# Tuning a nanobody against a pentatricopeptide repeat protein

The target is a pentatricopeptide repeat-containing protein from flowering plants (Mesangiospermae), possibly just one domain of it.

Target sequence: MKEARIALNGYTYNGLIYFLVKSGFDGETMEVYNAMAADGVVPTVRTYSMLMLTFGKRRDTETVVGLLGEMDARGVRPNVYSYTICIRVLGQAGRLEEAYRILCKMKEEGCKPDVVTNTVLIQILCDADQLDDAKDVFWKMKASDQKPDRVTYTTLLDKCGNDGDSRSVSEI

Starting nanobody, numbered sequentially rather than by an antibody scheme: QVQLVESGGGLVQVGGSLRLSCVVSGSTFSNGSVGWYRQAPGKRREMVADINLFGIKFYAGSVKGRFTISRDNAKKTSYLQMNNVKPEDTGVYYCRLTGFSSYWGQGTQVTVSS

Backbone model:
């Protein structure tokens, strides 16, 4: 009964955090999170991802990276969504080398980058003026079952055109 | 270069108290979780307490109510206050910083004697 009660409390806490995060009640979210900790209940991967999304929208790069570390400390494995949020936020902050290290960690953990992850990579690489690397990601997407979307094509074509790379424009 | 240095270990009598410190250098301490782990002879290293970047505290069931973790971000230091210690609290206590990467200290010995 004690273990069943702890599991039920965990289910309730995670559901409440999910609702509060989706509703924008950040202060209440943190109060519930503190109560979870006091009861020895660990957030789910979904709950951590929602927290990371919240702080990512605020451009709080350090908190997002810190939450990834907290997942490790709690024994909660990140999923593709979690890693992609970190990559996006690091790239938006101009911290491209750290974004690459997250991508490497993602692959090492057996978490395969999906279309969304690769689209984010192409965007941050283009924004960082790393056109050759962005093209490499694009062609690897085309070589797999991952189909680039129209925004991805437009982003690459605009960057190639601005750089005067007519050869790449023709191939895309 | 990230370094973690534990201090404050030693010999303590059953029912006594001890305060451990972990000083961190070479990192942005405030955006990571700081944890205390212990390893008794012949046993696996286990989490004792952890304090996350928001100041939220987590405890192993075996130490809840007896140990208190805290952090001082200005000093890049974590503290573990160990009260009412028991013989099973004997072991090497390690500090861990988790964030982008995970870092460990060298450990400090705590020995609880009757």
């Amino acid at each position: 009964m004690k273990e069943a009660r702890i599991a039920l409390n965990g289910y309730t806490y995670n559901g409440l955090i999910y609702f509060l995060v989706k509703s924008g009640f950040d202060g209440e979210t943190m109060e519930v999170y503190n109560a979870m900790a006091a009861d020895g209940v660990v957030p789910t991967v979904r709950t951590y991802s929602m927290l990371m999304l919240t702080f990512g929208k605020r451009r709080d790069t350090e908190t997002v990276v810190g939450l990834l570390g907290e997942m490790d400390a709690r024994g909660v494995r990140p999923n593709v969504y979690s890693y992609t949020i970190c990559i996006r936020v690091l790239g938006q902050a101009g911290r491209l080398e750290e974004a690459y290290r997250i991508l490497c960690k993602m692959k090492e953990e057996g978490c395969k980058p999906d279309v969304v992850t690769n689209t984010v990579l192409i965007q941050i690489l283009c924004d960082a003026d790393q056109l050759d690397d962005a093209k490499d990601v694009f062609w690897k997407m085309k070589a797999s079952d991952q189909k680039p979307d129209r925004v991805t094509y437009t982003t690459l074509l605009d960057k190639c055109g601005n750089d005067g790379d007519s050869r790449s424009v023709s191939e895309i | 270069q990230v370094q973690l240095v534990e201090s404050g270990g030693g010999l303590v009598q059953v029912g006594g108290s001890l305060r451990l410190s972990c000083v961190v250098s070479g990192s942005t301490f405030s955006n990571g979780s700081v944890g205390w782990y212990r390893q008794a002879p012949g046993k696996r290293r286990e989490m004792v307490a952890d304090i996350n970047l928001f100041g939220i505290k987590f405890y192993a069931g075996s130490v809840k109510g007896r140990f208190t973790i805290s952090r001082d971000n200005a000093k890049k230091t974590s503290y573990l206050q160990m009260n009412n210690v028991k013989p099973e609290d004997t072991g090497v206590y390690y500090c861990r910083l988790t964030g982008f990467s995970s870092y460990w200290g060298q450990g400090t010995q705590v020995t609880v004697s009757s």

Every structure and effect on binding here is a computed estimate, not a measurement.

## 1. Asn52Thr

Asn52Thr ranks far worse than the starting nanobody, which remains the template for further substitutions. In the binder's CDR2, Asn52 rests against the target's Glu70 and hydrogen bonds to it. With threonine, no reliable complex is predicted, perhaps because its shorter, branched side chain cannot reach that partner.

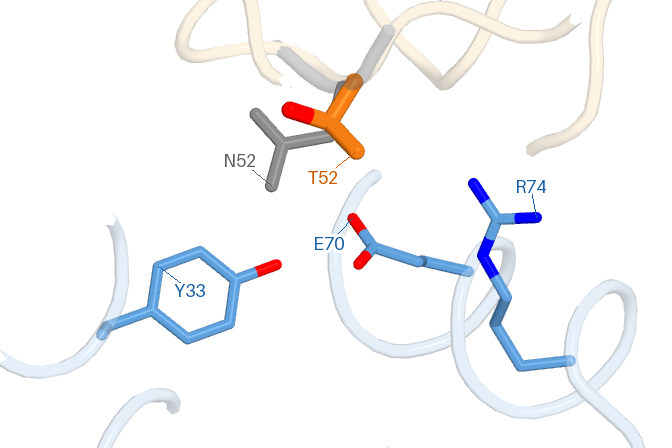
Asn52Thr near the target's Tyr33, Glu70 and Arg74, with the old side chain gray, the new one orange and target residues blue. Throughout, dashed lines are the polar contacts of just the one model drawn; the text counts only contacts that most of the models share.

## 2. Ile56Asn

Ile56Asn is predicted to strengthen binding. Isoleucine at this CDR2 position lies against the target's Tyr33 and Asn34, while asparagine hydrogen bonds to Asn34 and touches Ala37. An amide probably suits that polar neighbor better than a hydrocarbon does. This variant becomes the template.

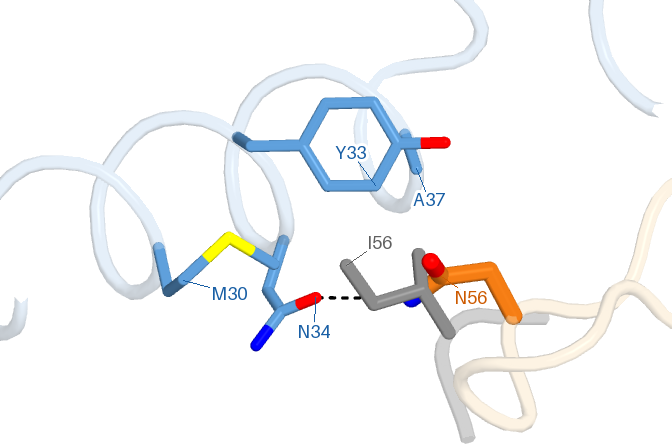
Ile56Asn beside the target's Tyr33, Asn34 and Ala37.

## 3. Phe54Lys

Phe54Lys ranks far below the template. The binder's Phe54, in CDR2, nestles into a largely hydrophobic patch formed by the target's Met30, Tyr33, Phe55, Thr63 and Leu67. Lysine yields no dependable binding arrangement, plausibly because it removes the ring and brings a charge into greasy surroundings.

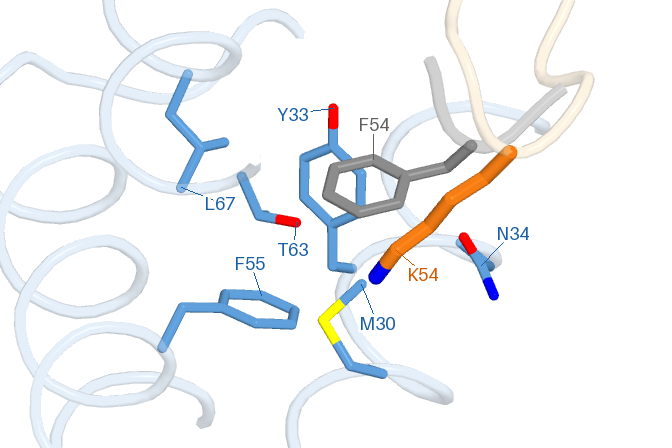
Phe54Lys laid onto the template's pose, among the target's Met30, Tyr33, Phe55, Thr63 and Leu67.

## 4. Asn52Tyr and Phe100Ile

Together, Asn52Tyr and Phe100Ile are predicted to weaken binding greatly. Tyr52 leans on the target's Glu70 and Arg74 but lacks the hydrogen bonds that Asn52 makes to Tyr33 and Glu70 in the template. The binder's Ser33 also loses its bond to Glu70.

In CDR3, Phe100 contacts the target's Arg101, Ile102 and Lys105, whereas isoleucine settles against Val65, Leu90, Glu98 and Ile102. The earlier threonine result makes position 52 the likelier cause, but neither substitution is tested alone.

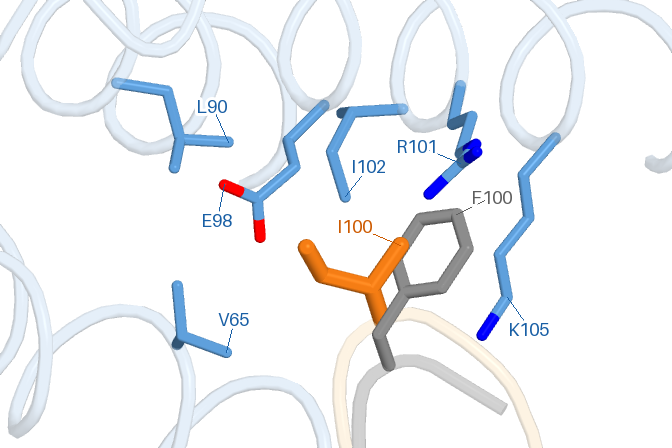
Phe100Ile near the target's Val65, Leu90, Glu98, Arg101, Ile102 and Lys105.

## 5. Phe58Tyr

Phe58Tyr is predicted to be harmless, with no gain either. Phenylalanine at this CDR2 position touches the target's Ala37 and Arg74, and tyrosine keeps only the arginine contact. An aromatic face against arginine may be what counts here. The template keeps Phe58.

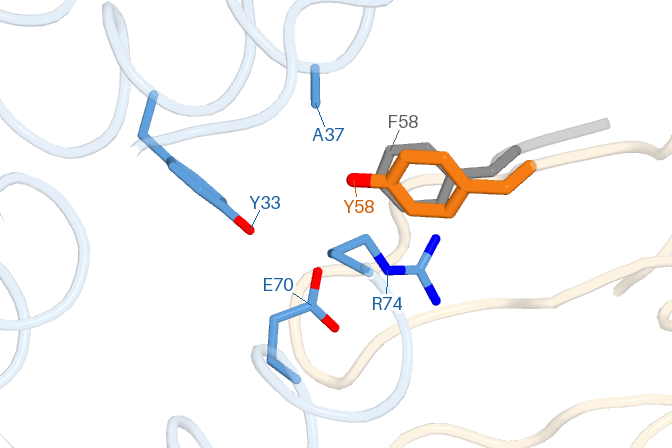
Phe58Tyr beside the target's Ala37 and Arg74.

## 6. Asn31His

Asn31His ranks about level with the template. In CDR1, Asn31 touches and hydrogen bonds to the target's Glu62. Histidine gives up the bond but rests against both Glu62 and Thr63, apparently an even trade. Asn31 stays for now.

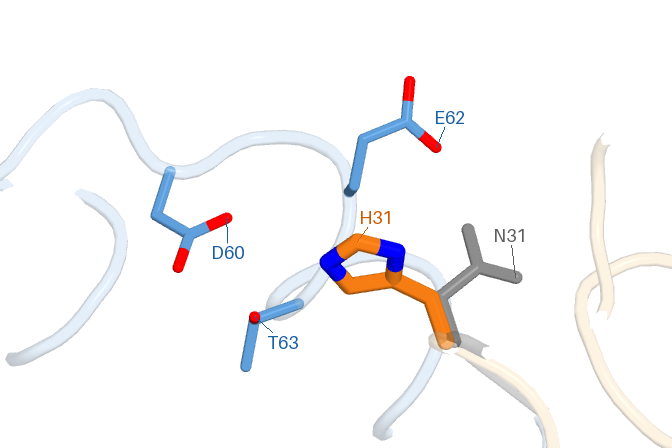
Asn31His near the target's Asp60, Glu62 and Thr63.

## 7. Asn31Phe

Asn31Phe ranks much worse. The template's hydrogen bond to the target's Glu62 is impossible for phenylalanine, and the prediction no longer settles on a convincing complex. Histidine loses that bond without penalty, so the trouble more likely lies in placing a larger, nonpolar ring beside an acidic residue.

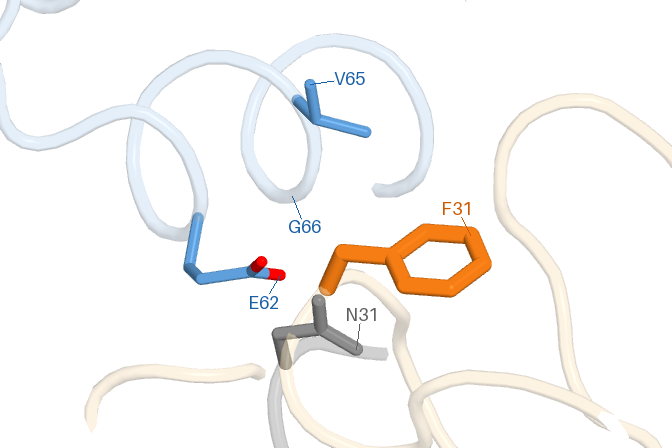
Asn31Phe near the target's Glu62, Val65 and Gly66.

## 8. Asn31His and Phe100Tyr

Combining Asn31His with Phe100Tyr leaves the ranking essentially unchanged, and neither is adopted. His31 again touches the target's Glu62 without a hydrogen bond. Tyr100 retains contact with the target's Arg101 and Ile102 and a backbone bond to Lys105, while reaching Val65 and hydrogen bonding to Glu98. Since His31 is neutral alone, tyrosine seems neutral too: an extra hydrogen bond need not improve a design.

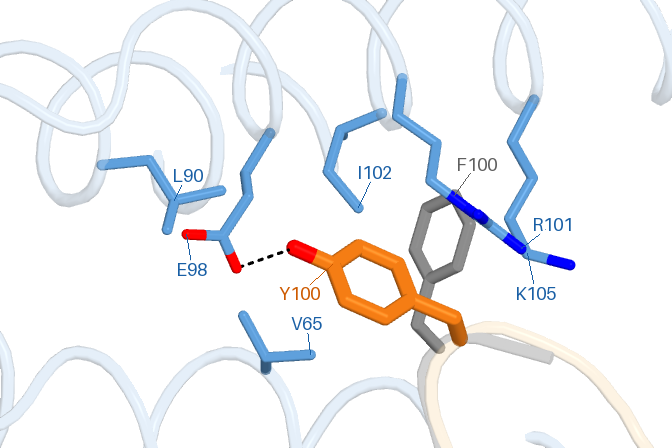
Phe100Tyr among the target's Val65, Glu98, Arg101, Ile102 and Lys105.

## 9. Asn56Tyr and Thr98Lys

The pairing of Asn56Tyr and Thr98Lys is predicted to be very harmful. In the template, Asn56 bonds to the target's Asn34, and Thr98 in CDR3 sits against the target's Gly69 and Asp72. The variant has no trustworthy docked structure. Both new side chains are larger and could crowd the target's helices, but their effects cannot be separated.

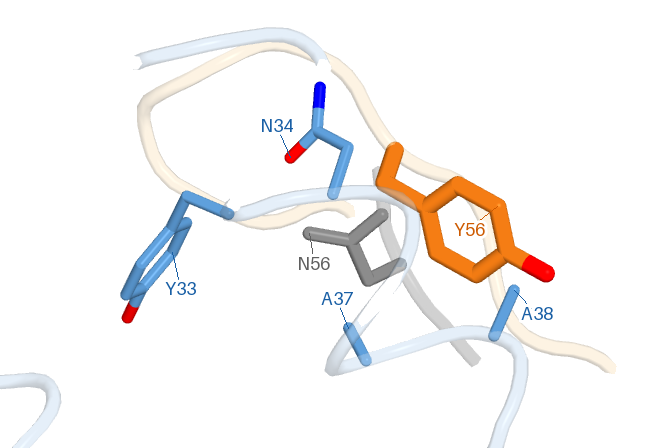
Asn56Tyr near the target's Tyr33, Asn34, Ala37 and Ala38.

## 10. Leu53Gln

Leu53Gln ranks better and becomes the template. Leucine at this CDR2 position touches the target's Thr63 and Gly66. Glutamine stays against Thr63 and hydrogen bonds to its backbone, which probably anchors the loop more precisely.

Contacts shift elsewhere too. The binder's Thr98 gains a bond to the target's Gly69 backbone, and its Ser101 gains one to Arg101, while Ser33 and Asn56 lose their bonds to the target. The benefit may therefore be more than local.

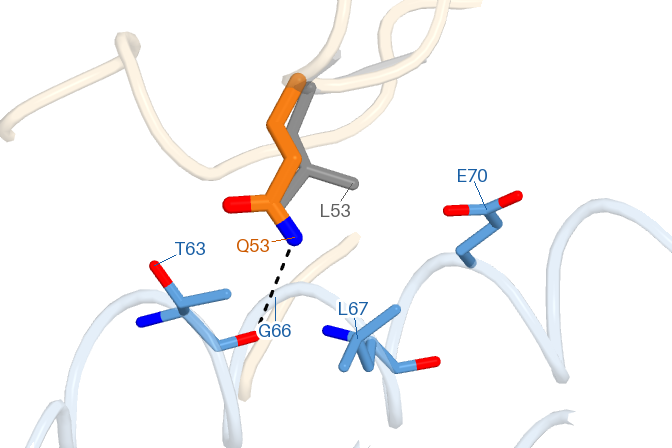
Leu53Gln beside the target's Thr63, Gly66, Leu67 and Glu70.

## 11. Asn52His

Asn52His is predicted to weaken binding sharply. Asn52 links the target's Tyr33 and Glu70 through hydrogen bonds, and with histidine the nanobody cannot be placed with confidence. Histidine can form such bonds too, so this result, alongside threonine and tyrosine, suggests that the site needs asparagine's particular size and geometry.

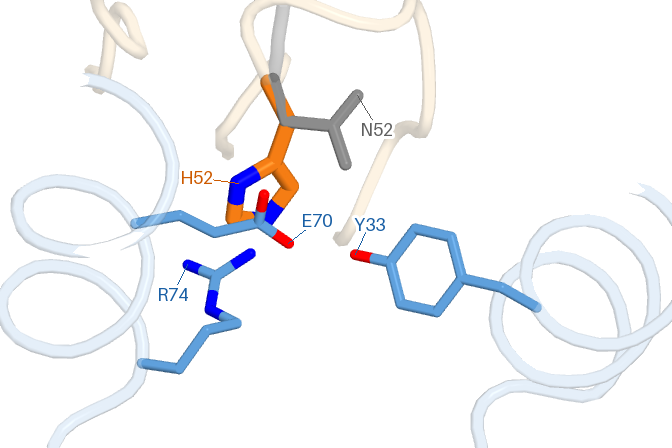
Asn52His laid onto the template's pose, near the target's Tyr33, Glu70 and Arg74.

## 12. Asn31Tyr

Asn31Tyr falls far behind the template. Asn31 here simply touches the target's Glu62. Tyrosine touches both Glu62 and Thr63, much as histidine does, and the binder's Ser101 loses its bond to the target's Arg101. These contacts do not explain so large a drop, though the phenylalanine result also suggests that six-membered rings fit poorly here.

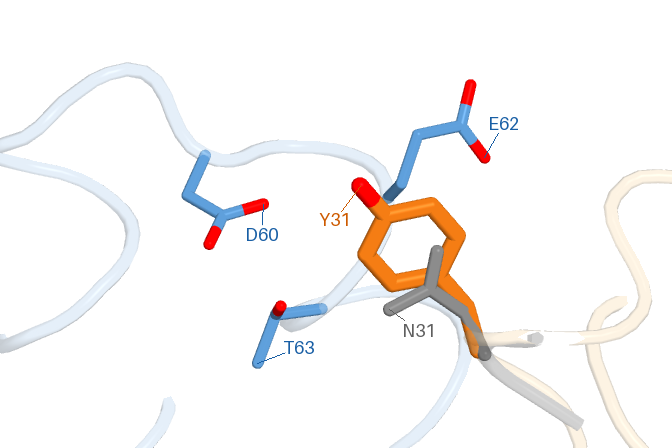
Asn31Tyr near the target's Asp60, Glu62 and Thr63.

## 13. Arg96Pro and Gly99Ser

With Arg96Pro and Gly99Ser, both in CDR3, the variant ranks far worse. The template's Arg96 forms a salt bridge with the target's Asp72, while Gly99 only grazes Val65 and Gly69. No credible complex emerges after the change. Proline removes the charge and constrains the backbone, and serine adds a side chain close to the target, so either could be responsible.

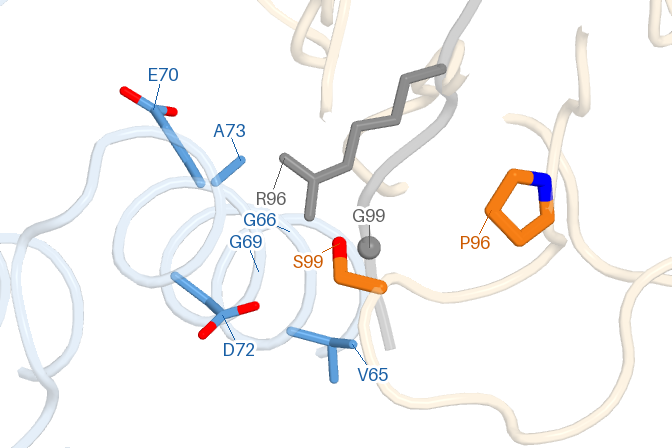
Arg96Pro and Gly99Ser near the target's Val65, Gly69 and Asp72.

## 14. Thr28Asn and Phe100Leu

Thr28Asn plus Phe100Leu is predicted to be helpful, and both enter the template. Thr28 in CDR1 has no consistent contact with the target, whereas asparagine hydrogen bonds to Glu62. Leu100 keeps phenylalanine's contacts with the target's Val65, Glu98 and Ile102 but lets go of Arg101. The binder's Asn56 also regains its bond to Asn34, while Ser101 loses its bond to Arg101. The gain could come from the new polar contact, the smaller hydrophobic side chain or both.

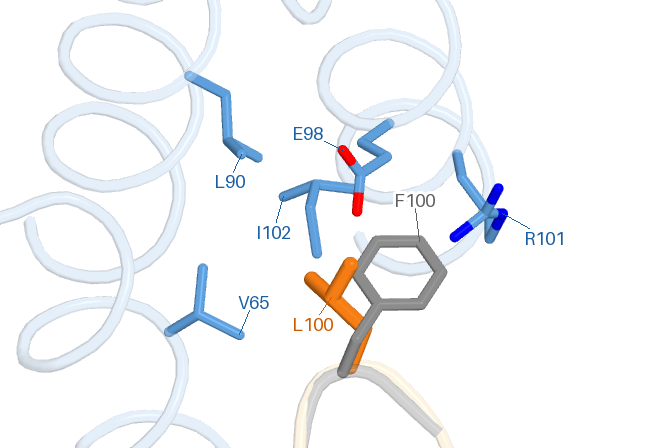
Phe100Leu among the target's Val65, Glu98, Arg101 and Ile102.

## 15. Phe58Glu

Phe58Glu is predicted to be strongly harmful. The phenylalanine ring rests on the target's Ala37 and Arg74, and although glutamate might seem a natural partner for arginine, it produces no well-defined complex. The binder's Asp50 already supplies a negative charge near Arg74. Given that tyrosine is tolerated, position 58 appears to need a broad, uncharged surface.

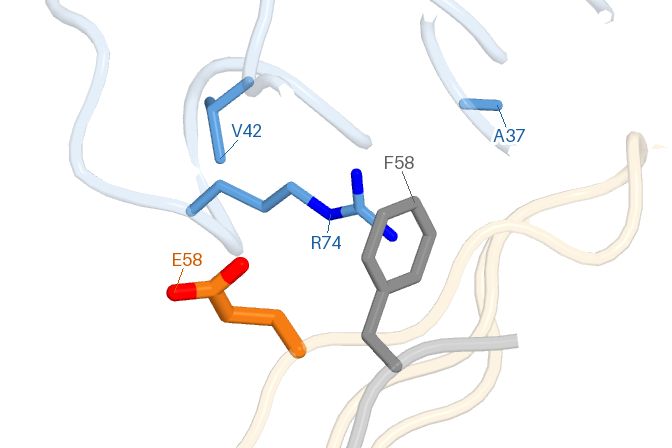
Phe58Glu near the target's Ala37, Val42 and Arg74.

## 16. Phe54Met

Phe54Met ranks much lower than the template. Methionine still reaches the target's Met30 and Tyr33 but loses Phe55, Thr63 and Leu67. The binder's Gln53 also comes away from Thr63, and Asn31 replaces Asn28 in bonding to Glu62. With both lysine and methionine faring badly, the patch seems to require the shape and bulk of a ring as well as hydrophobicity.

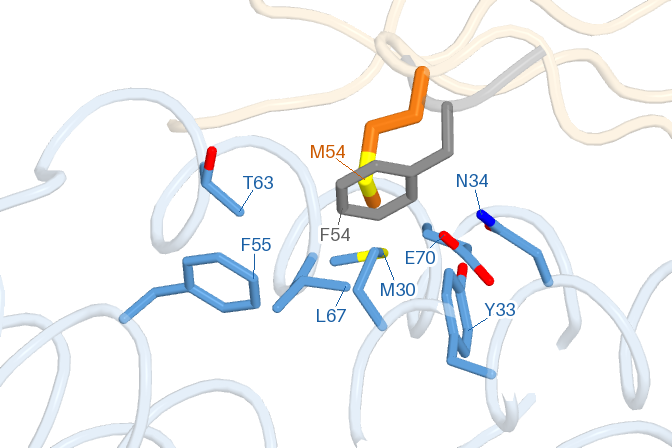
Phe54Met among the target's Met30, Tyr33, Phe55, Thr63 and Leu67.

## 17. Asn31His and Ser33Thr

Asn31His with Ser33Thr ranks better, and the pair is carried into the template. In CDR1, His31 rests against the target's Glu62 and Thr63, giving up the hydrogen bond that Asn31 now makes to Thr63. Ser33 only brushes the target's Glu70 and Ala73, while threonine, with its extra methyl group, sits against Ala73. The binder's Phe58 loses contact with Ala37.

Histidine's earlier neutrality hints that Thr33 supplies the gain, but that was on a different template, and threonine is never tested alone.

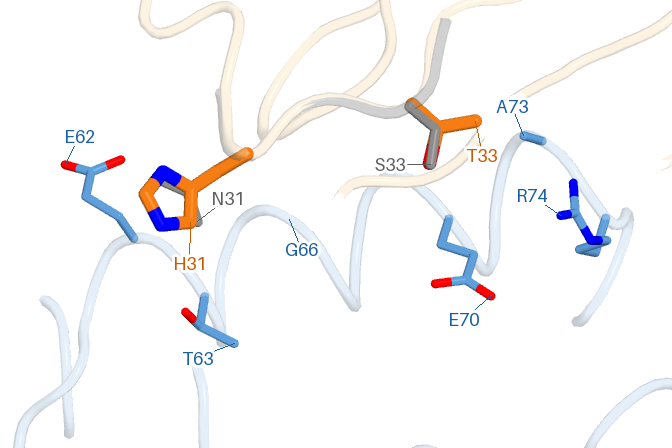
Asn31His and Ser33Thr near the target's Glu62, Thr63, Glu70 and Ala73.

## 18. Thr33Ile

Thr33Ile is predicted to weaken binding, so threonine stays. Isoleucine keeps the contact with the target's Ala73 and adds one with Glu70, while the binder's Thr98 loses its bond to the Gly69 backbone. The larger side chain may nudge CDR3 out of place or put too much hydrocarbon against a charged residue.

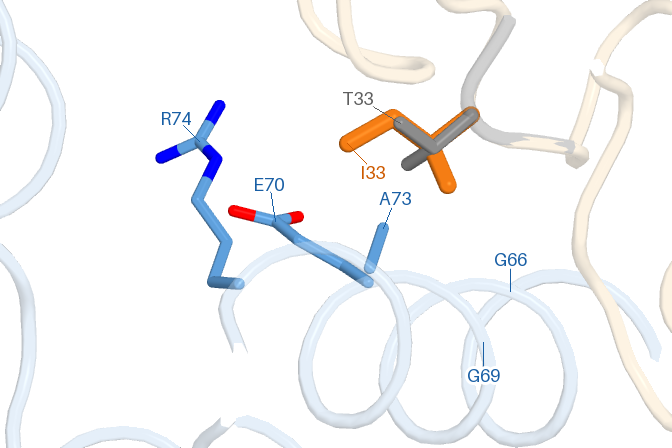
Thr33Ile near the target's Gly69, Glu70 and Ala73.

## What this target wants from a binder

The best design is variant 17, which carries Thr28Asn, Asn31His, Ser33Thr, Leu53Gln, Ile56Asn and Phe100Leu. It ranks far better than the starting nanobody, and its interface is predicted with confidence.

Final sequence: QVQLVESGGGLVQVGGSLRLSCVVSGSNFSHGTVGWYRQAPGKRREMVADINQFGNKFYAGSVKGRFTISRDNAKKTSYLQMNNVKPEDTGVYYCRLTGLSSYWGQGTQVTVSS

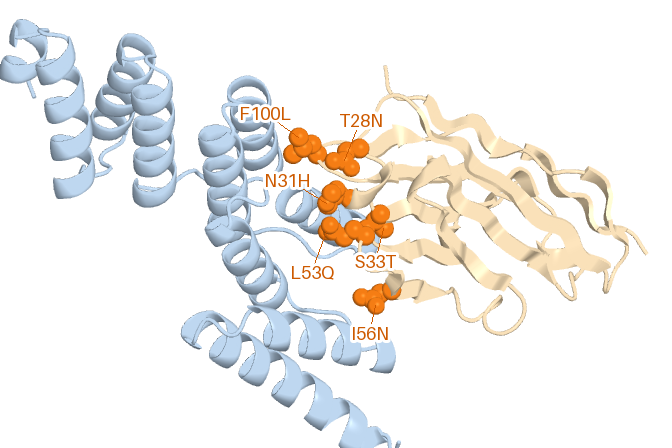
The final complex, with the target pale blue, the binder pale orange and side chains that differ from the start shown as orange spheres.

The predictions favor a binder anchored by CDR2. They call for phenylalanine at position 54, filling the patch around the target's Met30, Tyr33, Phe55 and Leu67, and asparagine at 52, bonding to Tyr33 and Glu70. Position 58 accepts phenylalanine or tyrosine against Arg74. Around this core, amides are preferred to the original hydrophobic side chains: the binder's Gln53 meets the target's Thr63 backbone, and its Asn56 meets Asn34.

In CDR1, the favored side chains are modest and polar, with Asn28 and His31 near the target's Glu62 and Thr33 against Ala73. In CDR3, the best design holds Thr98 against the target's Gly69 and Leu100 against Val65, Glu98 and Ile102. It also retains salt bridges from the binder's Asp50 to Arg74 and from its Arg96 to Asp72, though neither is tested in isolation.

The predictions argue against replacing Asn52, trading the rings at 54 or 58 for flexible or charged side chains, and placing phenylalanine or tyrosine at 31 or isoleucine at 33. On this surface, matching size and polarity appears to matter more than adding contacts.